Notes on a minibinder for a HIT family protein

The target is a HIT family protein from Bacillales, or possibly one domain of it; the family is named for its histidine triad motif. Its sequence is given first, then that of the 66-residue binder from which the work began.

Target sequence: MQLEKASEKGVPLEGAGIIIPKIHRETIFDVTQEEWVATYDLLQAVKQHLDKLYEPDGYNLGWNCGEVAGQHIPHAHFHVLPRYEDELLAGKGIRYLFKGEQNKRTFRNTHNL
Starting binder sequence: MTEEEVKEYSELALKFVKEGADAVYVADPKSPILAAEFRVKENGEIKVKMEGHSYIKEGNYYEIIN

The predicted pose of the binder on its target:
């Protein structure tokens, strides 16, 4: 008999996962239409699974494309992030951290340093 | 997916798990909806489910656990 440990409850983004294309594509901009359709179909199945298992109150879905956007692994990956109403940050969307005044562009020219 | 592909994607999946993913799902237009699913067990082993089969890495190879 093999016992599987249940998922740990209460961790941030409980149930978070990613969907990747089988063929190496660096970003979503490089996937084919057929690969996107397969990803779309898989997303529906993943959502049904996560709804049943975690009953999240919402989702953030997204791609990090390029190093400036936080892509650390050069294989396209579609983040599926369950969200819960009892989070400290409930109600904050994917733009929240980027809207702060400290994220203002500098428009610096390399010649002016 | 072939045994070699599963090995390659297990290495990729470990990178994603290190960055916080609980599971990595593989999409392939030439396969059923889910081509493969990778999960990391508490003991560090990777469970792979592929086209109706489940595998756990043991040493250098993956075993069916269905």
């Amino acid at each position: 008999m093999q016992l599987e440990k249940a998922s740990e409850k209460g961790v941030p983004l409980e149930g978070a996962g990613i969907i990747i294309p089988k063929i190496h594509r660096e970003t979503i901009f490089d996937v084919t239409q057929e690969e996107w359709v397969a990803t779309y179909d898989l997303l529906q199945a993943v959502k049904q699974h996560l709804d049943k298992l975690y009953e999240p109150d919402g989702y953030n879905l997204g791609w990090n494309c390029g190093e400036v956007a936080g892509q650390h692994i050069p294989h396209a990956h579609f983040h599926v992030l369950p969200r819960y109403e009892d989070e400290l940050l409930a109600g904050k969307g994917i733009r929240y951290l980027f809207k702060g005044e400290q994220n203002k562009r500098t428009f610096r020219n390399t010649h002016n340093l | 997916m072939t045994e070699e592909e599963v090995k390659e994607y297990s290495e990729l999946a470990l990178k994603f798990v290190k960055e916080g993913a609980d599971a990595v799902y593989v999409a392939d237009p030439k396969s059923p909806i889910l081509a493969a699913e990778f999960r990391v067990k508490e003991n560090g082993e990777i469970k792979v489910k592929m086209e109706g089969h489940s595998y756990i890495k043991e040493g250098n190879y993956y075993e069916i656990i269905n």

The site posed a mixed chemical problem. A target strand, G17 to P21, offered backbone groups that needed hydrogen-bonding partners, and the side chains of I18 and I20, which favor greasy neighbors. Beside it, helices presented A38, L42, A45 and V46, but also the acids E34, E35 and D41. K22 added a positive charge, and H72, H75 and H77 lined another edge. A binder had to cover the greasy parts without leaving charged or polar groups unanswered.

In the starting pose, the binder's first strand (A23 to A27) ran along the target strand, its helix 1 lay over I20, I73 and the histidines, and I33 and L34 on strand 2 met L42. The poses and rankings that follow all came from computation, and only experiments could show whether the binding effects are real. Each candidate was compared with the parent, meaning the best design so far.

1. The first candidate carried V24T, Y25F, I33A and L34E. In the parent, V24 lay against target I18 and I20, Y25 covered I19, L42 and V46, and I33 and L34 both met L42. The candidate ranked far worse, and the parent was kept. T24 held only I20, F25 kept its contacts, and A33 and E34 lost theirs. The likely reason is lost greasy cover on L42, since alanine is small and glutamate is charged.

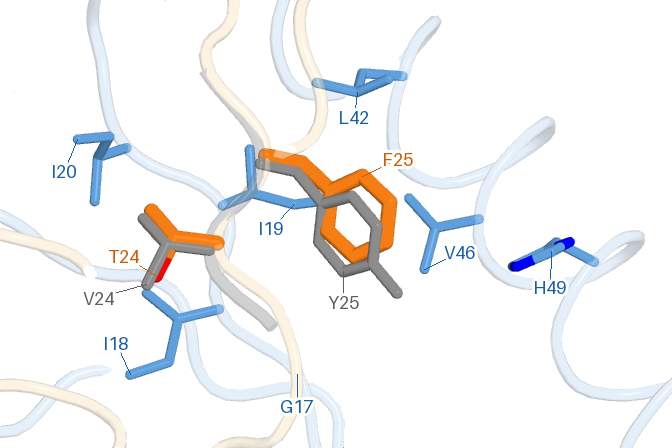
Close-up of V24T and Y25F beside target I18, I20, L42 and V46, with old side chains gray, new ones orange and target residues blue. These views use one predicted model apiece and draw its polar contacts as dashes; the text counts only contacts that most of the models share.

2. Next came L12Y, Y25M, D28W and I33W. L12 on helix 1 had touched H75, Y25 had covered I19, L42 and V46, D28 had formed a salt bridge with K22, and I33 had met L42. This combination ranked far worse than the parent, which stayed in place. The modelled complex was not reliable enough to read new contacts from. One plausible factor is that tryptophan at 28 cannot supply the negative charge that answered K22.

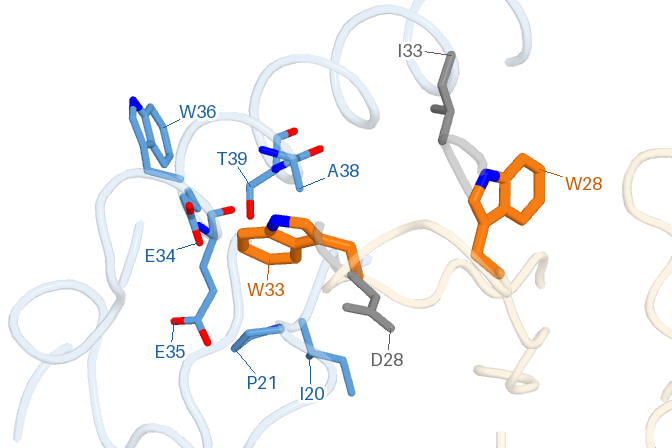
Close-up of D28W and I33W laid onto the earlier design's pose, near target I20, E34, E35, A38 and T39.

3. Two substitutions were paired here, F16Y and P29E. F16, on helix 1, had sat among I18, I20, I73 and H77; P29, in a loop, had rested on E34, E35 and A38. Far worse was the ranking, and the parent did not change. No trustworthy pose emerged, but E29 would put a negative charge near two target acids, which may have counted against it.

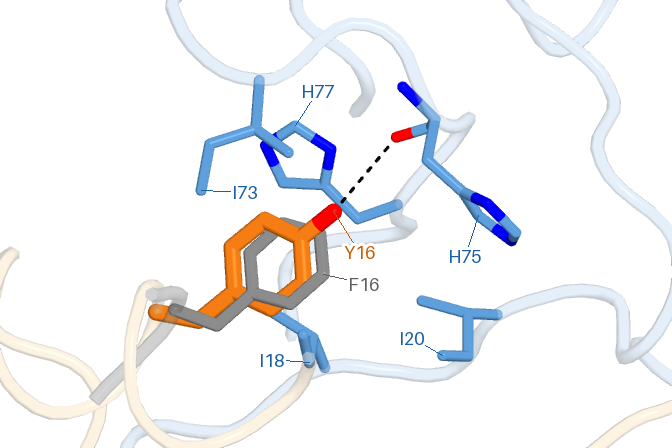
Close-up of F16Y near target I18, I20, I73, H75 and H77.

4. This candidate combined E5R, R39M, E42H and K47D. E5 on helix 1 had formed a salt bridge with K22, R39 had grazed H49, and E42 and K47 had no steady contact with the target. It ranked worse, so the parent remained. The pose shifted: H42 now met E8, while I33 lost L42. R5 sat close to K22, and repulsion between these like charges is a reasonable suspect.

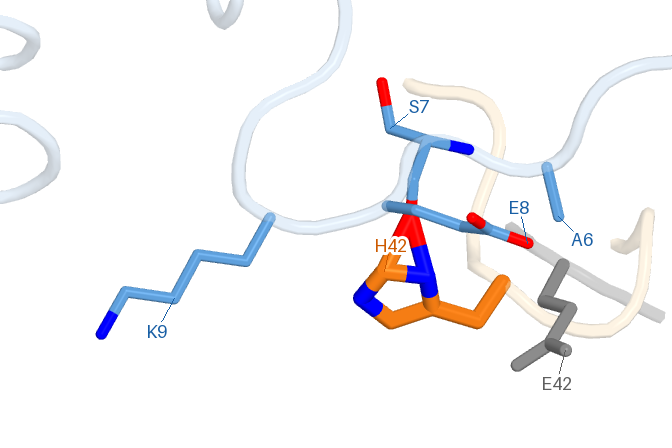
Close-up of E42H near target A6, S7, E8 and K9, with the old binder laid onto the new pose.

5. The substitutions were Y9L and D22Q. Y9 on helix 1 had touched I20 and K22, its side chain hydrogen-bonding to the backbone of K22. D22, in the loop before strand 1, had used its side chain to hydrogen-bond to the backbone of G15, and its own backbone had bonded to that of A16. The pair ranked better and became the new parent. L9 made only light contact with I20 and K22, whereas Q22 kept both hydrogen bonds and also reached P12. Glutamine's longer, uncharged side chain may suit this stretch, though the pair cannot be separated.

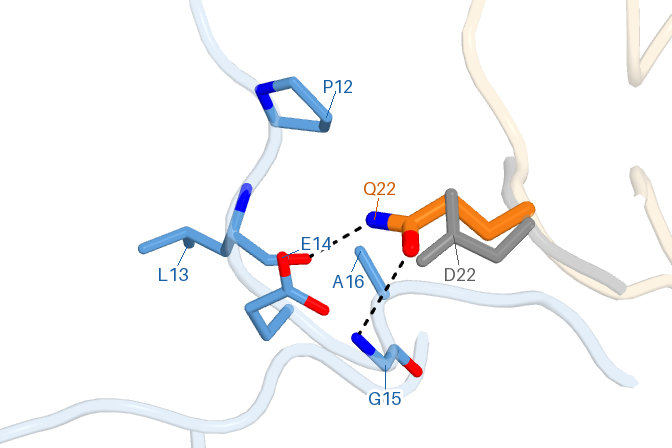
Close-up of D22Q near target P12, L13, E14, G15 and A16.

6. A23V and V26Y both fell on strand 1. A23 had contributed a backbone hydrogen bond to I18, and V26 had lain against I20 and K22. Against the parent, the candidate ranked far worse and was dropped. Both positions kept those contacts, but the pose shifted, and E19 and K15 lost their hold on H72 and I73. The larger side chains may have forced that movement.

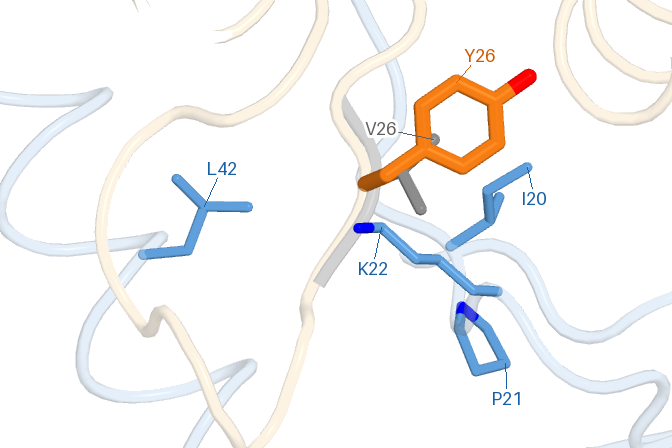
Close-up of V26Y near target I20, P21, K22 and L42.

7. Four substitutions came together: K15L, V24L, A27W and R39H. K15 had touched I73, V24 had covered I18 and I20, A27 had paired through its backbone with I20 and K22 while resting on A38, and R39 had hydrogen-bonded to H49. The result ranked far worse, leaving the parent as it was. The model gave no dependable placement. Tryptophan is much bulkier than alanine, so crowding at 27 is possible but unproven.

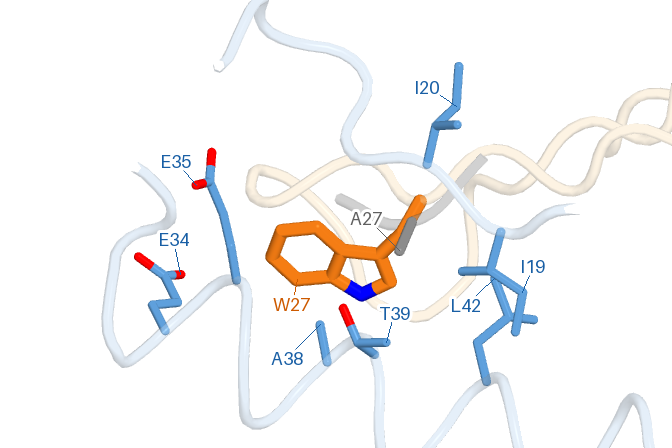
Close-up of A27W near target I19, I20, E34, E35, A38, T39 and L42.

8. Here the set was A23F, A27V, D28N and I33F. A23 and A27 had paired through their backbones with the target strand, A27 had also rested on A38, D28 had bridged to K22, and I33 had met L42. The candidate ranked worse, and the parent carried on. F23 reached G15 and Y54, V27 gained I19 and L42, and F33 moved to A38. N28, however, lost K22 altogether; an uncharged side chain cannot form a salt bridge, which may have outweighed the gains.

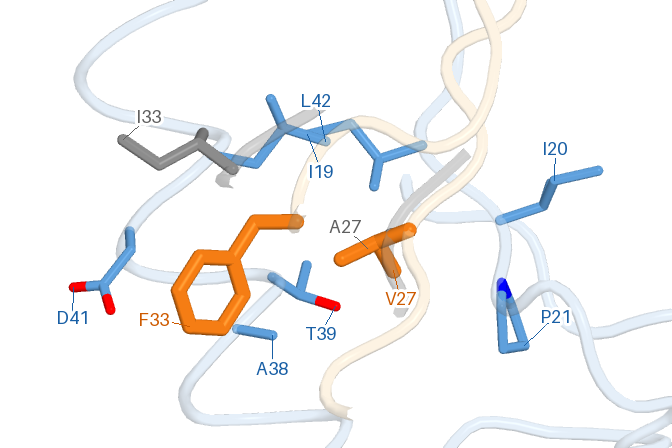
Close-up of A27V and I33F near target I19, I20, A38, T39 and L42.

9. L12F and D28R were tried as a pair. By now L12 touched both I20 and H75, and D28 still formed its salt bridge with K22. Compared with the parent, this version ranked far worse and was set aside. Its pose was too uncertain to interpret, although arginine at 28 would set a positive charge near the positive K22.

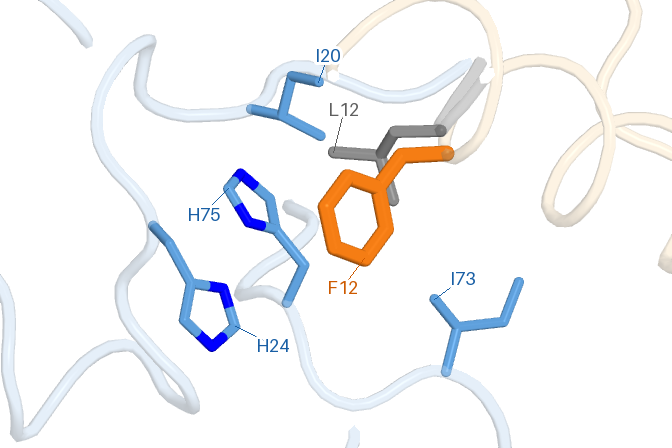
Close-up of L12F near target I20, H24, I73 and H75.

10. The next set was Q22F, A23I, V24L and I33W. Q22 had touched P12 and hydrogen-bonded around G15 and A16, A23 had paired with I18, V24 had covered I18 and I20, and I33 had met L42. All four together ranked far worse, and the parent held. I23 and L24 retained their contacts, W33 only brushed D41, L42, Q44 and A45, and F22 lost its hydrogen bonds. A phenylalanine side chain cannot replace glutamine's polar one, a likely part of the cost.

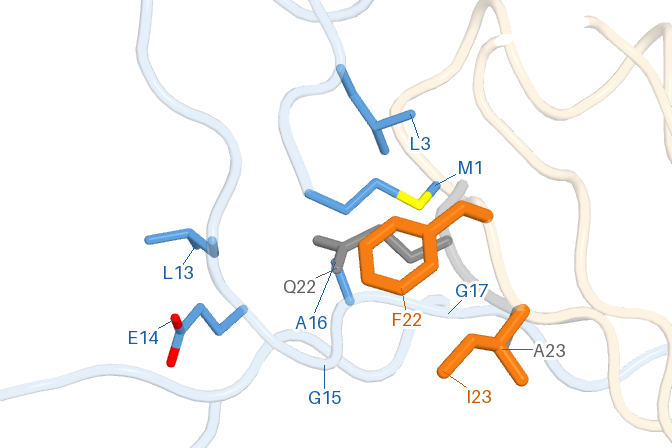
Close-up of Q22F and A23I near target L13, E14, G15, A16 and G17.

11. F16Y, E19R, V24I and Y25F made up this candidate. F16 had sat among I18, I20, I73 and H77, E19 had touched H72 and I73, V24 had covered I18 and I20, and Y25 had lain on I19, L42 and V46. It ranked worse, with no change of parent. Yet every one of those contacts survived, and Y16 and R19 even gained hydrogen bonds, to H77 and the backbone of H75 and to H72. Only Q22's touch on P12 disappeared, so the contacts do not explain the ranking.

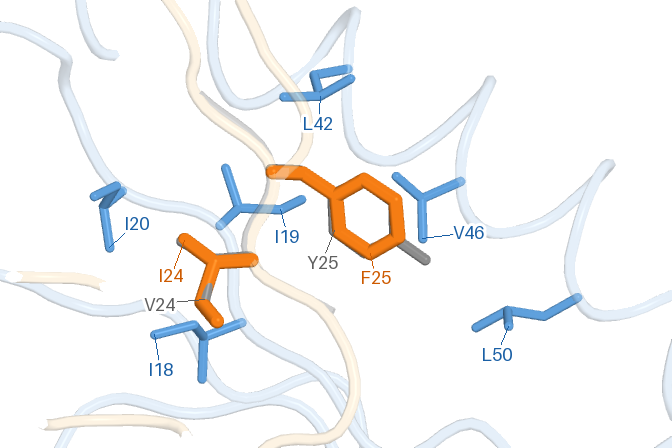
Close-up of V24I and Y25F near target I18, I19, I20, L42, V46 and L50.

12. On helix 1, L9D and F16A were combined. L9 had only lightly touched I20 and K22, while F16 had spanned I18, I20, I73 and H77. The candidate ranked far worse than the parent, which was retained. D9 had no steady contact, and A16 reached only I18. Losing a large aromatic side chain from a greasy patch probably hurt, but L9D may share the blame.

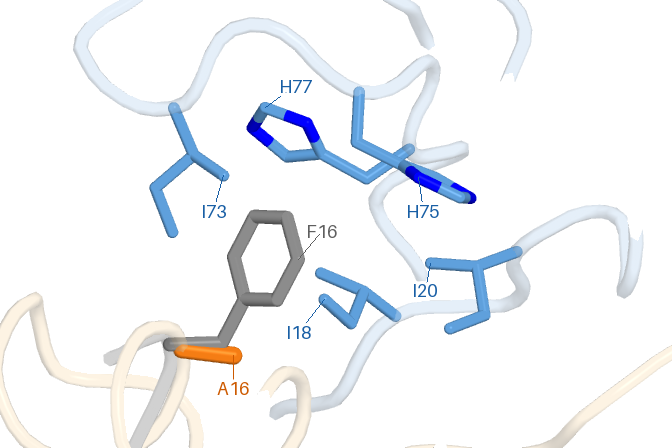
Close-up of F16A near target I18, I20, I73, H75 and H77.

13. The substitutions were K15L, E37F, G52A and N60D. K15 had rested on I73; the other three residues had no steady contact with the target. This set ranked better, so it replaced the parent. L15 touched I73 only lightly, and positions 37, 52 and 60 still stood clear of the target. The pose shifted, with Y62 hydrogen-bonding to D41 and Y61 meeting Q48, while I33 lost L42. Nothing in these contacts says which substitution mattered.

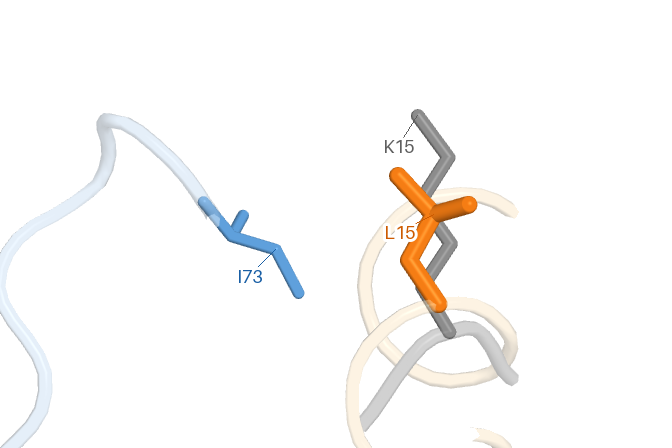
Close-up of K15L near target I73.

14. V6I and Y55F followed. V6 on helix 1 had made no steady contact, and Y55 on strand 4 had lain against D41 and A45. The two ranked about the same as the parent, which was therefore kept. F55 held D41 and A45 and added L42, while Y61 let go of Q48. Dropping the tyrosine's hydroxyl seems to have been tolerated here.

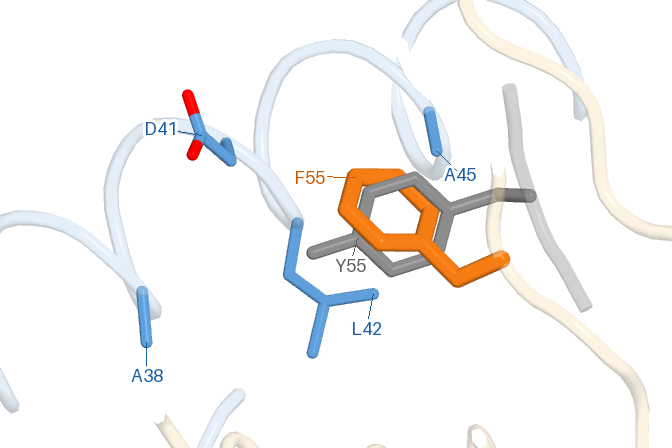
Close-up of Y55F near target A38, D41, L42 and A45.

15. This candidate had E5Y, L12V, A23S and V26E. E5 had bridged to K22, L12 had touched I20 and H75, A23 had paired with I18 through its backbone, and V26 had lain on I20 and K22. It ranked far worse, and the parent stood. Without a credible pose, the cause stays open; a charged glutamate beside greasy I20 is one candidate explanation.

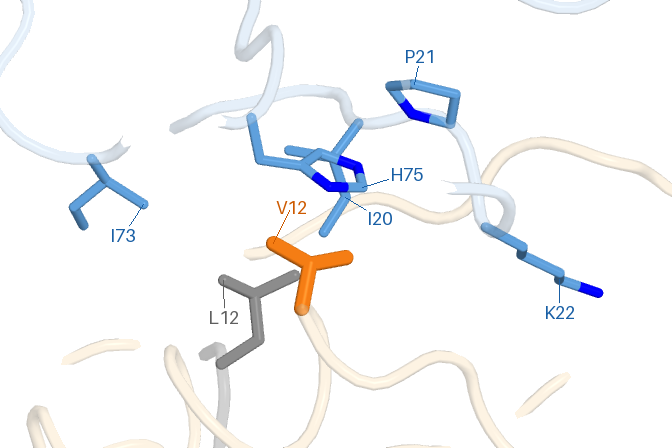
Close-up of L12V near target I20, K22, I73 and H75.

16. V26Y returned, this time with V40R. V26 had covered I20 and K22, and V40 on strand 2 had grazed E4. Again the ranking was far worse, and the parent was unchanged. Y26 kept both its neighbors, but the pose shifted and E5 lost its salt bridge with K22. That lost charge pairing may matter more than the contacts gained by L15 on I73 and I33 on L42.

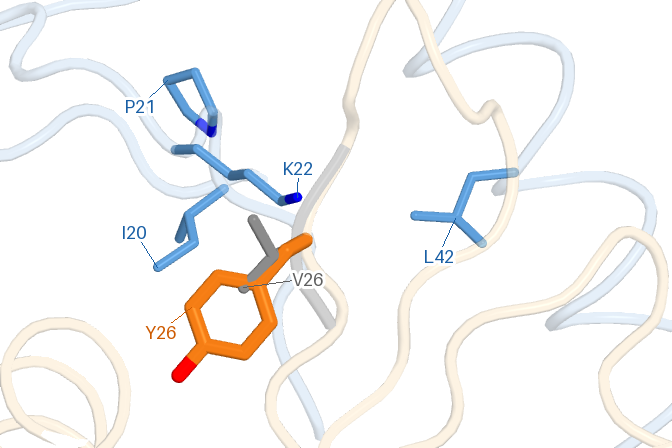
Close-up of V26Y near target I20, P21, K22 and L42.

17. A27L, H53D, S54F and Y55F were combined. A27 had paired through its backbone with I20 and K22 and rested on A38, Y55 had met D41 and A45, and H53 and S54 had made no steady contact. The candidate ranked better and became the parent. L27 kept the backbone pairing and spread over E35, A38, T39 and L42; F54 reached H49, and F55 covered L42, A45 and V46. More greasy cover on the target helix is the likely gain, shared among several substitutions.

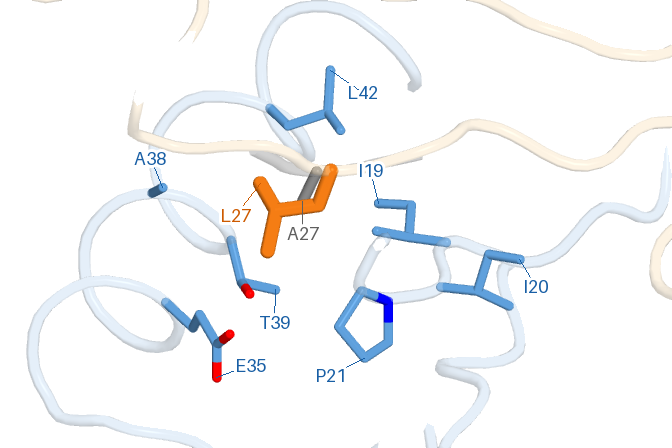
Close-up of A27L near target I19, I20, E35, A38, T39 and L42.

18. Q22D, E45K, F54N and F55Y came next. Q22 had hydrogen-bonded through its side chain to the backbones of L13 and G15, F54 had met H49, F55 had covered L42, A45 and V46, and E45 had touched nothing. This version ranked far worse, and the parent was retained. D22 kept G15 but lost L13, N54 let go of H49, and Y55 gave up V46. Replacing greasy phenylalanine with polar asparagine may be part of the reason.

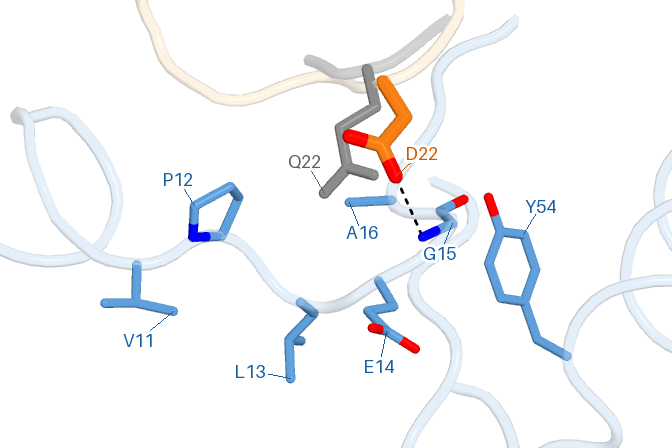
Close-up of Q22D near target P12, L13, E14, G15 and A16.

19. The set here was E5H, P29Q, L34F and F55Y. E5 had bridged to K22, P29 had rested on E34 and E35, L34 had met L42, and F55 had covered L42, A45 and V46. It ranked far worse, so the parent stayed. H5, Q29 and F34 kept their neighbors, but Y55 lost all steady contact, Y62 left D41 and L42, and K30 lost its salt bridge with E34. The reduced greasy cover around L42 probably contributed.

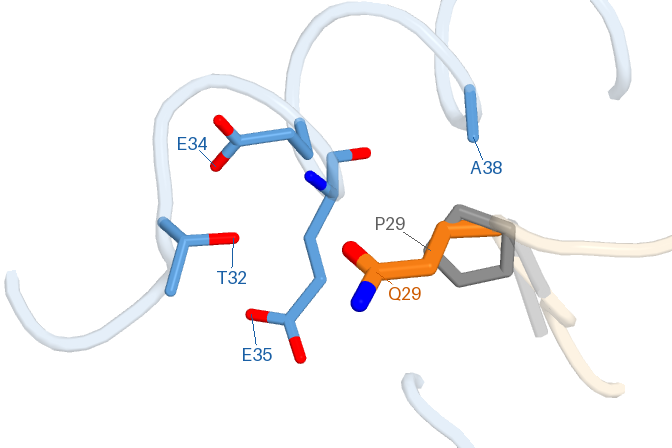
Close-up of P29Q near target T32, E34, E35 and A38.

The best design overall was the candidate from paragraph 17, which ranked far better than the starting binder in these predictions.

Final binder sequence: MTEEEVKELSELALLFVKEGAQAVYVLDPKSPILAAFFRVKENGEIKVKMEADFFIKEGDYYEIIN

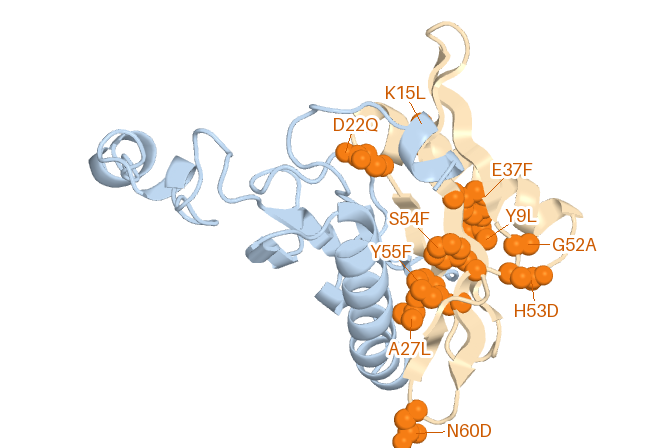
The whole final complex, with the target pale blue, the binder pale orange and the side chains that differ from the start shown as orange spheres.

What does this target want from a binder? Along strand 1, the predictions favor keeping the backbone pairing of positions 23, 25 and 27 with I18, I20 and K22. Small alanine at 23 and valine at 24 and 26 were never bettered, though their replacements always came in company. Position 27 favored leucine, which covers A38 and L42; valine and tryptophan there belonged to losing sets.

On helix 1, the predictions favor leucine at 12 and phenylalanine at 16 against I20 and its neighbors. They also favor acids at 5 and 28 to answer K22: every set that removed either one ranked lower. At 22, an uncharged side chain able to hydrogen-bond, glutamine, suits the backbone of L13 and G15. On strand 4, phenylalanine at 54 and 55 extends the greasy cover to H49, L42, A45 and V46, although at 55 the exchange from tyrosine made little difference when first tried.

What the predictions advise against is positive charge near K22, extra negative charge near E34 and E35, and polar or shrunken side chains over the greasy patch. Contact alone is no guarantee, since some candidates kept or gained contacts and still ranked lower. Because no substitution was tested by itself, each of these lessons is a lead for single-change tests.